Student: The target is a tetratricopeptide repeat protein from Bacillaceae, with this sequence: MNRYEESYHLYDEGMVRFENGDYPSSLNCFLKSCELNEHFKTYSRIGECLTKLGKQNESVTYMKKAFELNPNNDKVSLQYSEALIMSGNIIRAREILIRLIDRNSSYKPAKIVLDKISRLNK

The starting design is an 82-residue minibinder: KSKSEKLLDELLAYGRANAKILQAVYGKSKAVRKAAVNGFVDTFLKKKGIKLSKKDLKKVKRLARFNPSPLYDPYNDDDDSD

The predicted pose of the binder on its target:
Amino acid sequence: MNRYEESYHLYDEGMVRFENGDYPSSLNCFLKSCELNEHFKTYSRIGECLTKLGKQNESVTYMKKAFELNPNNDKVSLQYSEALIMSGNIIRAREILIRLIDRNSSYKPAKIVLDKISRLNK
Amino acid sequence: KSKSEKLLDELLAYGRANAKILQAVYGKSKAVRKAAVNGFVDTFLKKKGIKLSKKDLKKVKRLARFNPSPLYDPYNDDDDSD
Repeated sequence: MNRYEESYHLYDEGMVRFENGDYPSSLNCFLKSCELNEHFKTYSRIGECLTKLGKQNESVTYMKKAFELNPNNDKVSLQYSEALIMSGNIIRAREILIRLIDRNSSYKPAKIVLDKISRLNK
Repeated sequence: KSKSEKLLDELLAYGRANAKILQAVYGKSKAVRKAAVNGFVDTFLKKKGIKLSKKDLKKVKRLARFNPSPLYDPYNDDDDSD
């Protein structure tokens, strides 16, 4: 089995475990998947697991990795901005959200988050 | 490295070098995006003079749709999870 097939199967198993609420096991699957085939989608999943486990500083690190590999991905941009907000970096989060909306003005989740942090006057 | 692994390495490098073609279908339906990636793989294999069995071609197309930008659509997170 080539590493792309093995990576894909590990990712799939990680999703099953995530949907079942087994975040430690899901995280392990995604980490192994990413070792075989580095992928921004897998980094975002790792960040999601870490958030569920209350490890927000580690989550931000992986969301940043996902964003850096594909900064034009709308969902990843949103996830990284949300991780930054949860870690207190409102200024950077707003910057990312404004650029996201500028390139995709119909992406409602970004508008919702930006409106929310704008009410905080930051 | 297996021959299939080397082929996927080259396909993904080709995709990074030709990203704009696939970016044009970002935000379109799952069917449109799937067809664009499949056509992209067909073009790559034709350029390399490579013929695959129907089974191997299906597998390569599935893996290409999963693997990283530019072959991945930012608007659909789970299009190949099934």

What is the site like?

Tutor: The target's helices offer aromatic Y4, Y8, Y11 and F40, basic R3, K41 and K75, and acidic E5 and D74. Its loops add N2, N37, H39, N70, N73 and Y107, among others. All structures and binding outcomes here are computed, not measured. Substitutions are always in the binder, as is any residue we don't assign to the target.

Student: Round 1 makes the loop substitutions P74→L and Y75→G. The starting design has no reliable pose, so their original contacts are unknown. Would the pair be a gain or a loss for binding?

Tutor: A predicted gain, and this becomes the template, the design that further substitutions build on. L74 finds no lasting partner, and G75 only grazes target N73. Perhaps a more flexible loop helps the binder settle, but neither substitution can be credited alone.

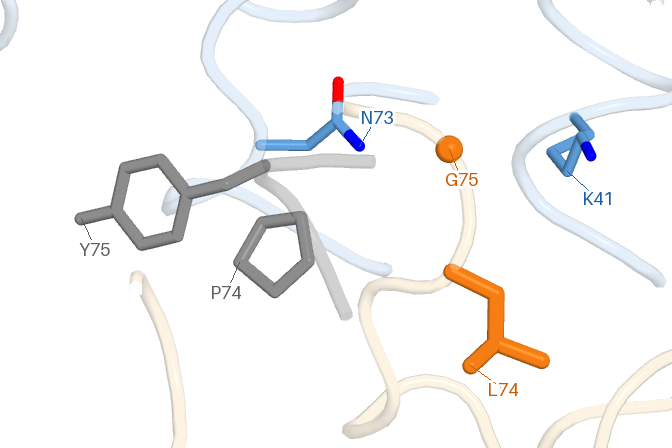
P74→L and Y75→G near target K41 and N73, with the old binder laid onto the new pose, old side chains gray, new ones orange and target residues blue. Here and below, any dashes link polar atoms that lie close in one sampled model; the text follows the consensus of the predictions, so the two can differ.

Student: Round 2 tries P70→D and L74→P. P70, in helix 4, rests against target L69, while L74 has no partner. Does this make the association less stable?

Tutor: No, predicted stability is about the same, and the template stays. Neither new residue keeps a target contact, which suggests the contact with target L69 matters little.

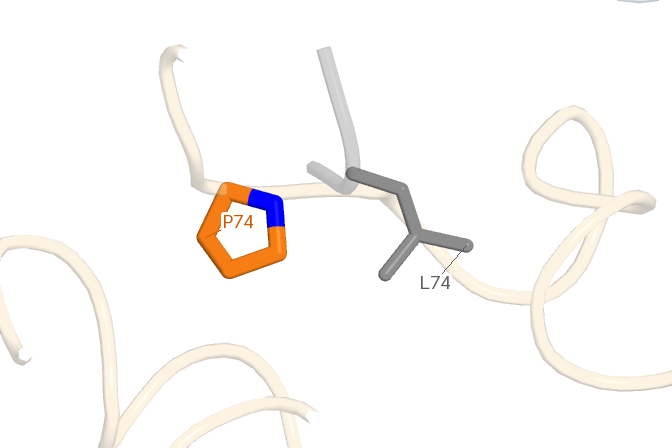
L74→P, with the old binder laid onto the new pose and no target residue close enough to draw.

Student: Round 3 tries D9→E and D80→E. In helix 1, D9 forms a salt bridge with target R3, and both touches and hydrogen-bonds to target Y4. Loop residue D80 pairs with target K41 and R45. Is the variant a stronger or weaker binder than the template?

Tutor: Weaker, by prediction, with no reliable pose. Both charges are preserved, so the extra methylene may misplace a carboxylate at either position.

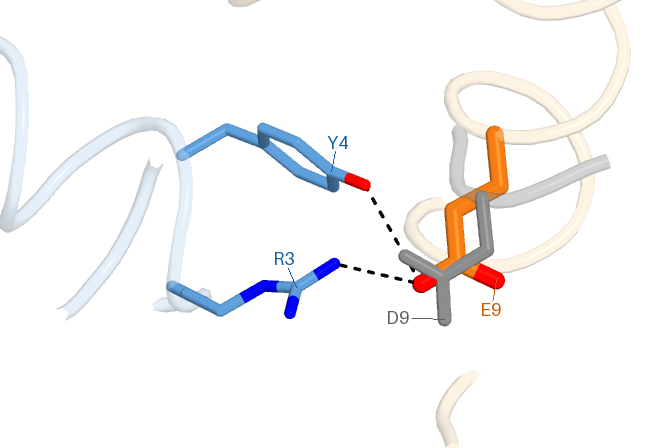
D9→E beside target R3 and Y4.

Student: Round 4 makes L12→F in helix 1, where the leucine lies against target Y4. Does the variant retain less affinity than the template?

Tutor: No, it is predicted to hold more, and it becomes the template. F12 also meets target Y4, although P68 loses contact with target H39. The broader aromatic side chain probably fits the tyrosine ring better.

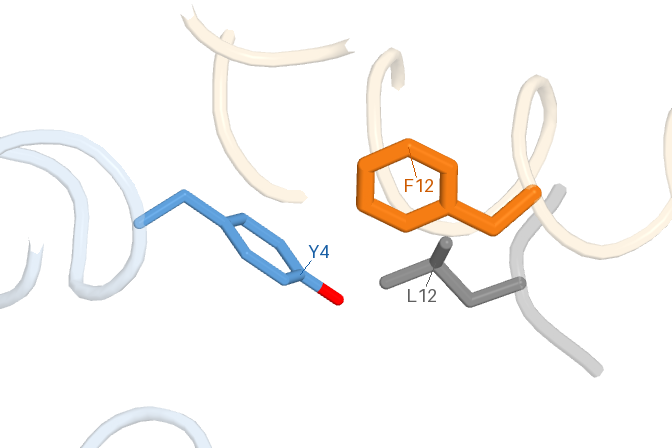
L12→F beside target Y4.

Student: Round 5 combines D9→Y and D78→G. D9 bonds to target R3 and Y4, while loop residue D78 just brushes target K75. Does this make the binder stickier?

Tutor: No, less sticky in the prediction, and its placement becomes uncertain. Losing the D9 salt bridge is a plausible cause, though the glycine may contribute.

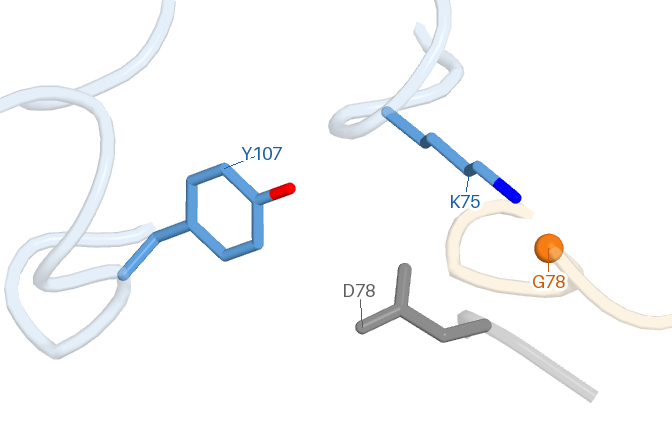
D78→G near target K75 and Y107.

Student: Round 6 makes K6→R, at a helix 1 position with no lasting target contact. Would that be a gain or a loss?

Tutor: Neither, as modelled, so K6 stays. The arginine finds no partner either, and a new contact between F66 and target S7 brings no evident benefit.

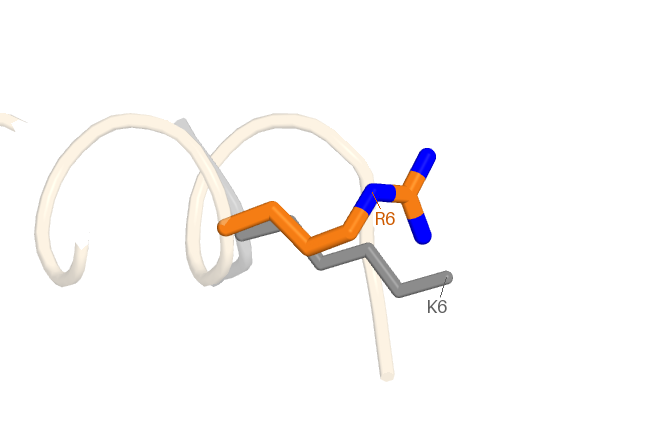
K6→R, with no target residue close enough to draw.

Student: Round 7 makes D9→A alone, replacing the carboxylate that bonds to target R3 and Y4. Does the association become less stable?

Tutor: Yes, it is predicted to be less stable. Alanine only skims target Y4, and binder E5 also loses its salt bridge to target R3, though P68 regains target H39. D9 therefore seems both to hold the target and to steady its acidic neighbour one helical turn away.

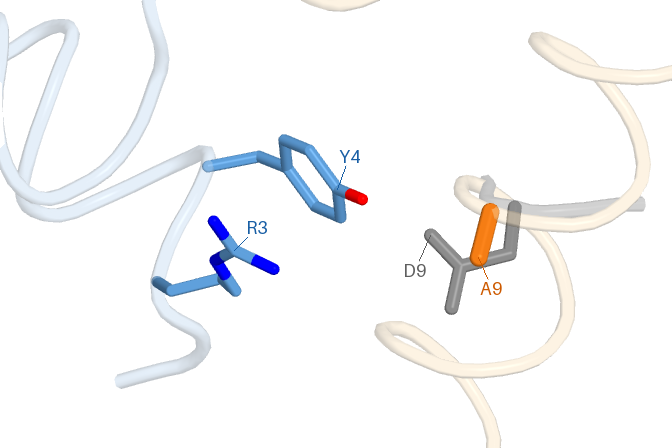
D9→A beside target R3 and Y4.

Student: Round 8 tries E5→Y and D78→Q. Binder E5 nestles against target N2, R3 and Y4, forming a salt bridge with that arginine and a hydrogen bond to its backbone. D78 grazes target K75. Stronger or weaker than the template?

Tutor: Much weaker in the prediction, with no dependable pose. A bulky, neutral tyrosine probably cannot reproduce glutamate's double hold on target R3, although D78→Q is not ruled out.

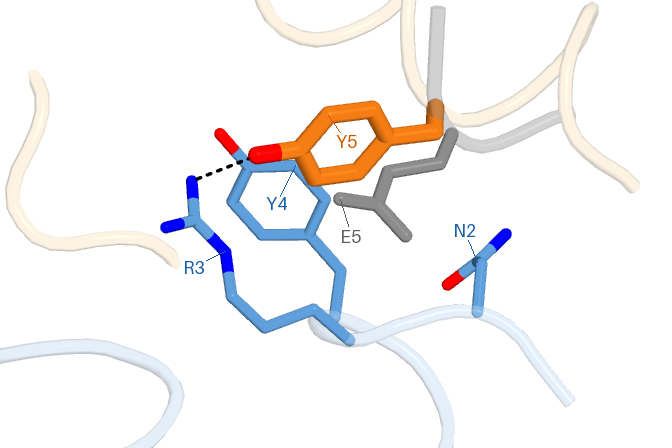
E5→Y beside target N2, R3 and Y4.

Student: Round 9 brings E5→R, R62→E, L63→F and N76→M. Binder E5 holds target R3. In helix 4, R62 touches target Y8, and L63 touches target E5 and Y8. Loop residue N76 meets target D74. Does this variant retain less affinity?

Tutor: Yes, far less is expected, and no clear pose emerges. Placing a positive charge beside target R3 could turn attraction into repulsion, but four simultaneous substitutions leave the cause open.

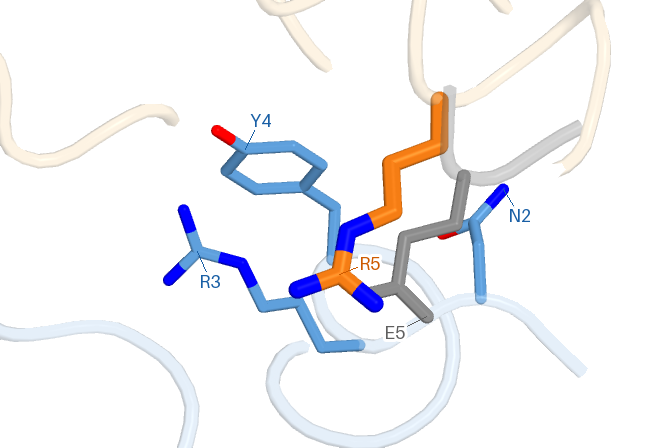
E5→R beside target N2, R3 and Y4.

Student: Round 10 makes L8→F. This helix 1 leucine sits against target Y4. Does that make the binder stickier?

Tutor: No, it is modelled as less sticky. F8 still meets target Y4, but binder E5 no longer does, and D73 loses a hydrogen bond to target N73. P68 regains target H39. The ring may crowd its neighbours here, even though the same swap helps at position 12.

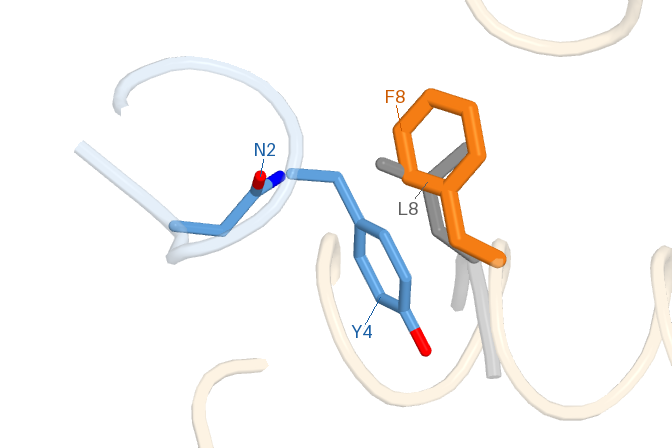
L8→F beside target N2 and Y4.

Student: Round 11 pairs E5→Y with K59→E. Binder E5 forms its salt bridge with target R3, and K59, in helix 4, forms one with target E5. A gain or a loss?

Tutor: A large predicted loss, leaving no trustworthy pose. Neither charge pair can survive these swaps, and E59 would face another acid. Either substitution could account for the drop.

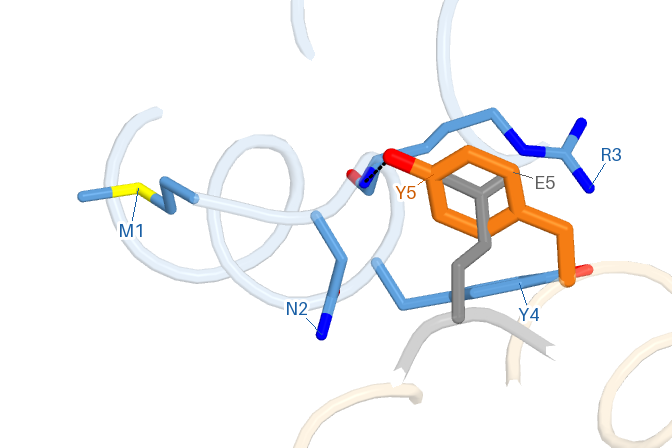
E5→Y among target M1, N2, R3 and Y4.

Student: Round 12 makes S4→D, D9→N, L63→I and F66→A. In helix 1, S4 hydrogen-bonds to target N2, and D9 holds target R3 and Y4. In helix 4, L63 touches target E5 and Y8, and F66 lies against target Y8, Y11 and H39. Is the association less stable?

Tutor: Yes, computed stability falls, and the pose moves. D4 only brushes target N2, while N9 hydrogen-bonds to target R3 and Y4 without a salt bridge. I63 keeps only target E5, and A66 only target Y8. Lost charge pairing and thinner packing probably outweigh the contacts that Y26 and P68 gain.

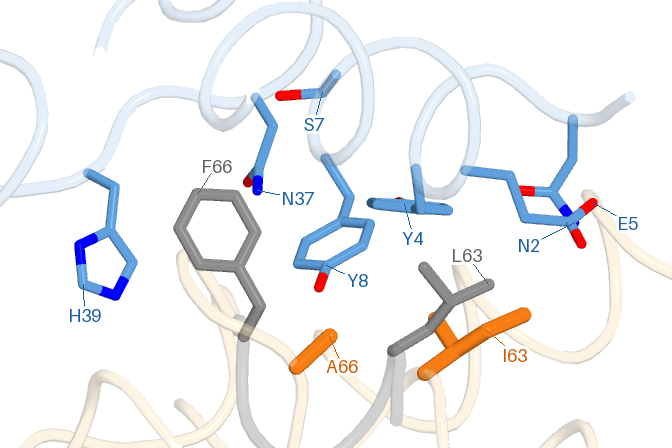
F66→A and L63→I with target residues including Y4, E5, Y8 and H39.

Student: Round 13 combines E5→Y and D73→Y. Binder E5 grips target R3. Loop residue D73 touches target F40, pairs with target K41, and hydrogen-bonds to target N70 and N73. Is this a stronger or weaker binder?

Tutor: It is predicted to be far weaker, and cannot be placed with confidence. Both substitutions remove an acid from a basic partner, which may loosen two separate parts of the interface.

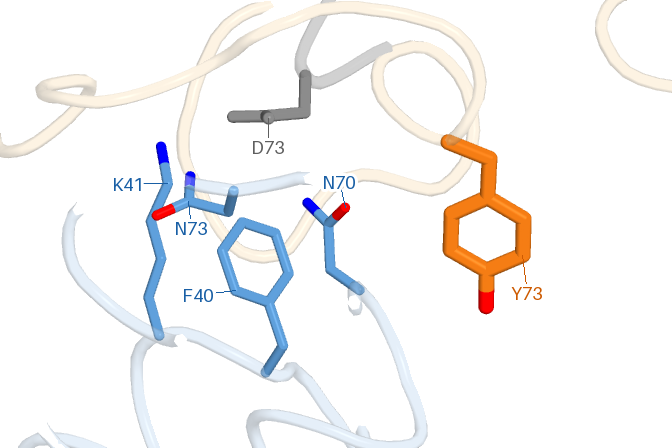
D73→Y near target F40, K41, N70 and N73, with the variant laid onto the earlier design's pose.

Student: Round 14 tries E5→F, F12→L, R62→L and F66→Y. Binder E5 contacts target N2, R3 and Y4, and F12 shares that tyrosine. R62 meets target Y8, and F66 covers target Y8, Y11 and H39. Does the variant retain less affinity?

Tutor: Yes, much less by prediction, with no settled pose. It removes the acid at position 5 and undoes the favourable L12→F. Both are likely contributors, and the helix 4 substitutions cannot be judged separately.

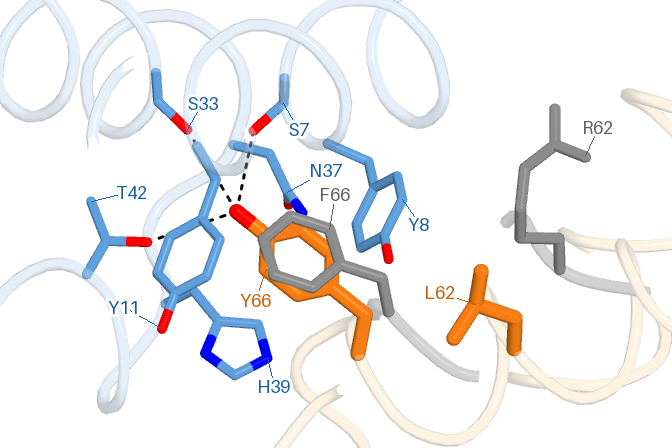
F66→Y and R62→L with target residues including Y8, Y11 and H39.

Student: Round 15 makes F66→L alone, replacing the ring against target Y8, Y11 and H39. Does this make the binder stickier?

Tutor: No, it is expected to be less sticky. The binder shifts, with L66 touching target Y8 and hydrogen-bonding through its backbone to target H39, but missing target Y11. L63 leaves target Y8, and N67 and D73 lose hydrogen bonds. Leucine seems too small to span this aromatic patch.

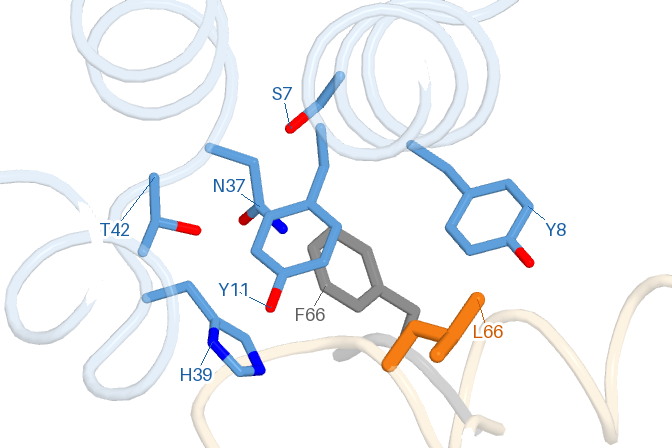
F66→L with target residues including Y8, Y11 and H39.

Student: Round 16 makes A19→K, P68→L, P70→D and S81→N. A19, in helix 2, has no regular partner. In helix 4, P68 touches target N37, and P70 grazes target L69 and N70. Loop residue S81 brushes target K75. Would this be a gain or a loss?

Tutor: A large predicted gain, and all four enter the template. The pose shifts and D70 lies against target F40, while K19, L68 and N81 make no lasting contact. F66 gains target K41 and a backbone hydrogen bond to target H39, and N67 bonds to target N37. D73 gives up target F40 and its side-chain hydrogen bonds to target N70 and N73. Replacing the prolines may let helix 4 seat better, but no single substitution is isolated.

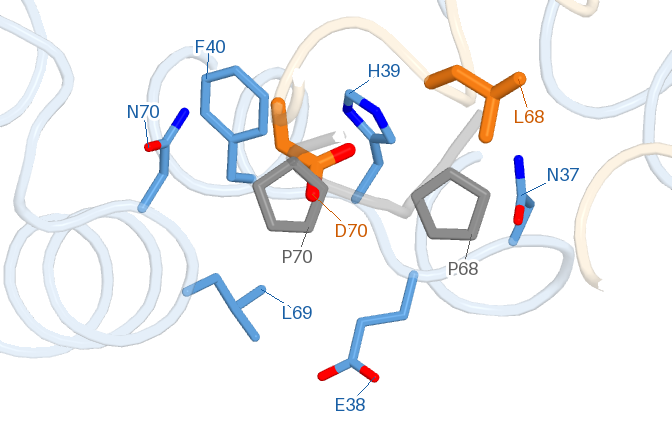
P70→D and P68→L with target residues including N37, H39 and F40.

Student: Round 17 tries F66→L, D70→E, L74→G and D80→P. F66 now touches target Y8, Y11, H39 and K41, and D70 meets target F40. L74 shares a backbone hydrogen bond with target D74, and D80 pairs with target K41. Does the association become less stable?

Tutor: Yes, less stable as modelled. L66 keeps its backbone bond but packs only against target Y8, which L63 again leaves. E70 touches target F40 and N70, G74 preserves the backbone link, and P80 trades the salt bridge for a backbone bond to target R45. The lost ring probably contributes, as in round 15.

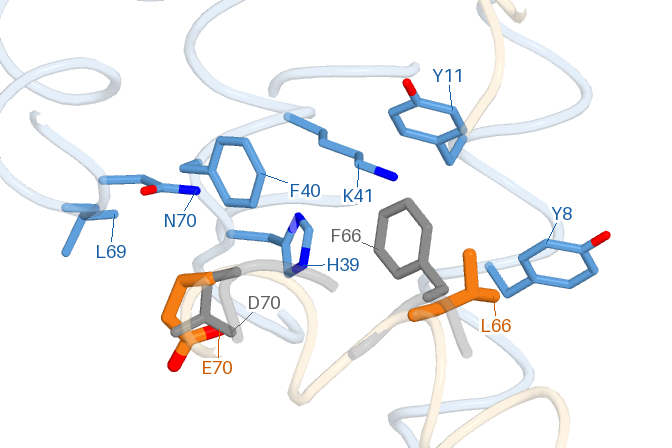
F66→L and D70→E with target residues including Y8, Y11, F40 and N70.

Student: Round 18 pairs D70→N with D73→M. D70 rests on target F40, while D73 pairs with target K41 and bonds through its backbone to target N73. Stronger or weaker than the template?

Tutor: Weaker, according to the prediction. N70 still touches target F40, but M73 has no stable partner, and L74 loses its link to target D74. That points toward D73 as a loop anchor, though the lost charge at position 70 may also count.

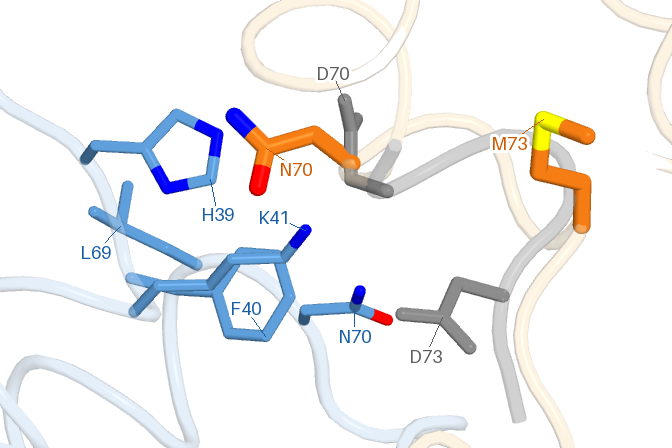
D70→N and D73→M with target residues including F40, K41 and N70.

Student: Round 19 makes L8→Y, F66→Y, L74→N and D79→Q. L8 touches target Y4, F66 sits among target Y8, Y11, H39 and K41, and L74 bonds to the backbone of target D74. Loop residue D79 has no steady partner. Is the binder stickier?

Tutor: No, it is computed to be less sticky. Binder Y8 touches target N2, Y4 and E5, hydrogen-bonding to that glutamate. Y66 keeps the ring's contacts and adds a hydrogen bond to target T42. N74 retains the backbone link, and Q79 stays free. These contacts don't explain the loss.

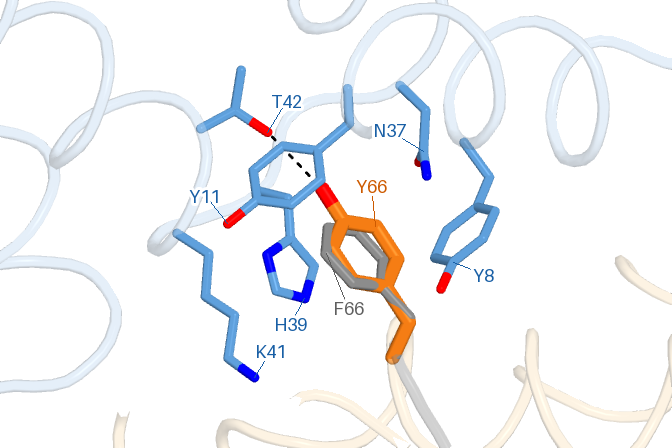
F66→Y with target residues including Y8, Y11, H39 and T42.

Student: Which design comes out best overall?

Tutor: The template from round 16, predicted to bind far better than the start, and with a confident pose. It carries L12→F, A19→K, P68→L, P70→D, P74→L, Y75→G and S81→N: KSKSEKLLDELFAYGRANKKILQAVYGKSKAVRKAAVNGFVDTFLKKKGIKLSKKDLKKVKRLARFNLSDLYDLGNDDDDND

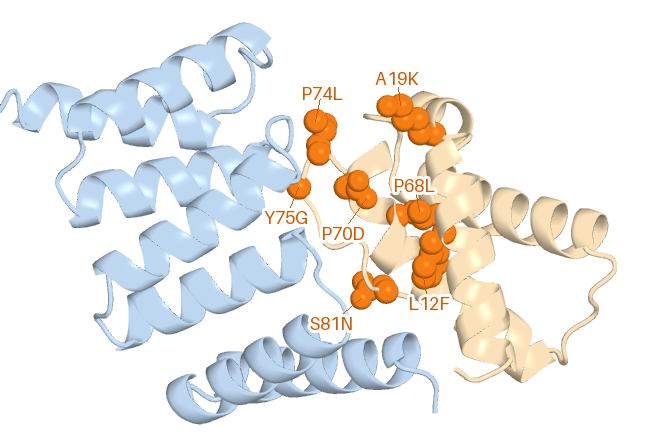
The whole final complex, with the target pale blue, the binder pale orange and side chains that differ from the start as orange spheres.

Student: So what does this target want from a binder?

Tutor: On helix 1, the predictions favor E5 and D9 as acids facing target R3, with leucine at 8 and phenylalanine at 12 against target Y4. On helix 4, they favor F66 across target Y8, Y11 and H39. Single substitutions support the choices at 8, 9, 12 and 66. Every variant lacking E5 fares far worse, though each has other changes too.

With less direct evidence, they favor K59 opposite target E5, R62 and L63 packed against target Y8, D70 beside target F40, and acids at 73 and 80 for target K41. The preferred design also lacks prolines at 68 and 70.

They argue against neutralizing or reversing the paired charges, putting a ring at 8, or shrinking the side chain at 66. Extra contacts alone do not ensure better predicted binding.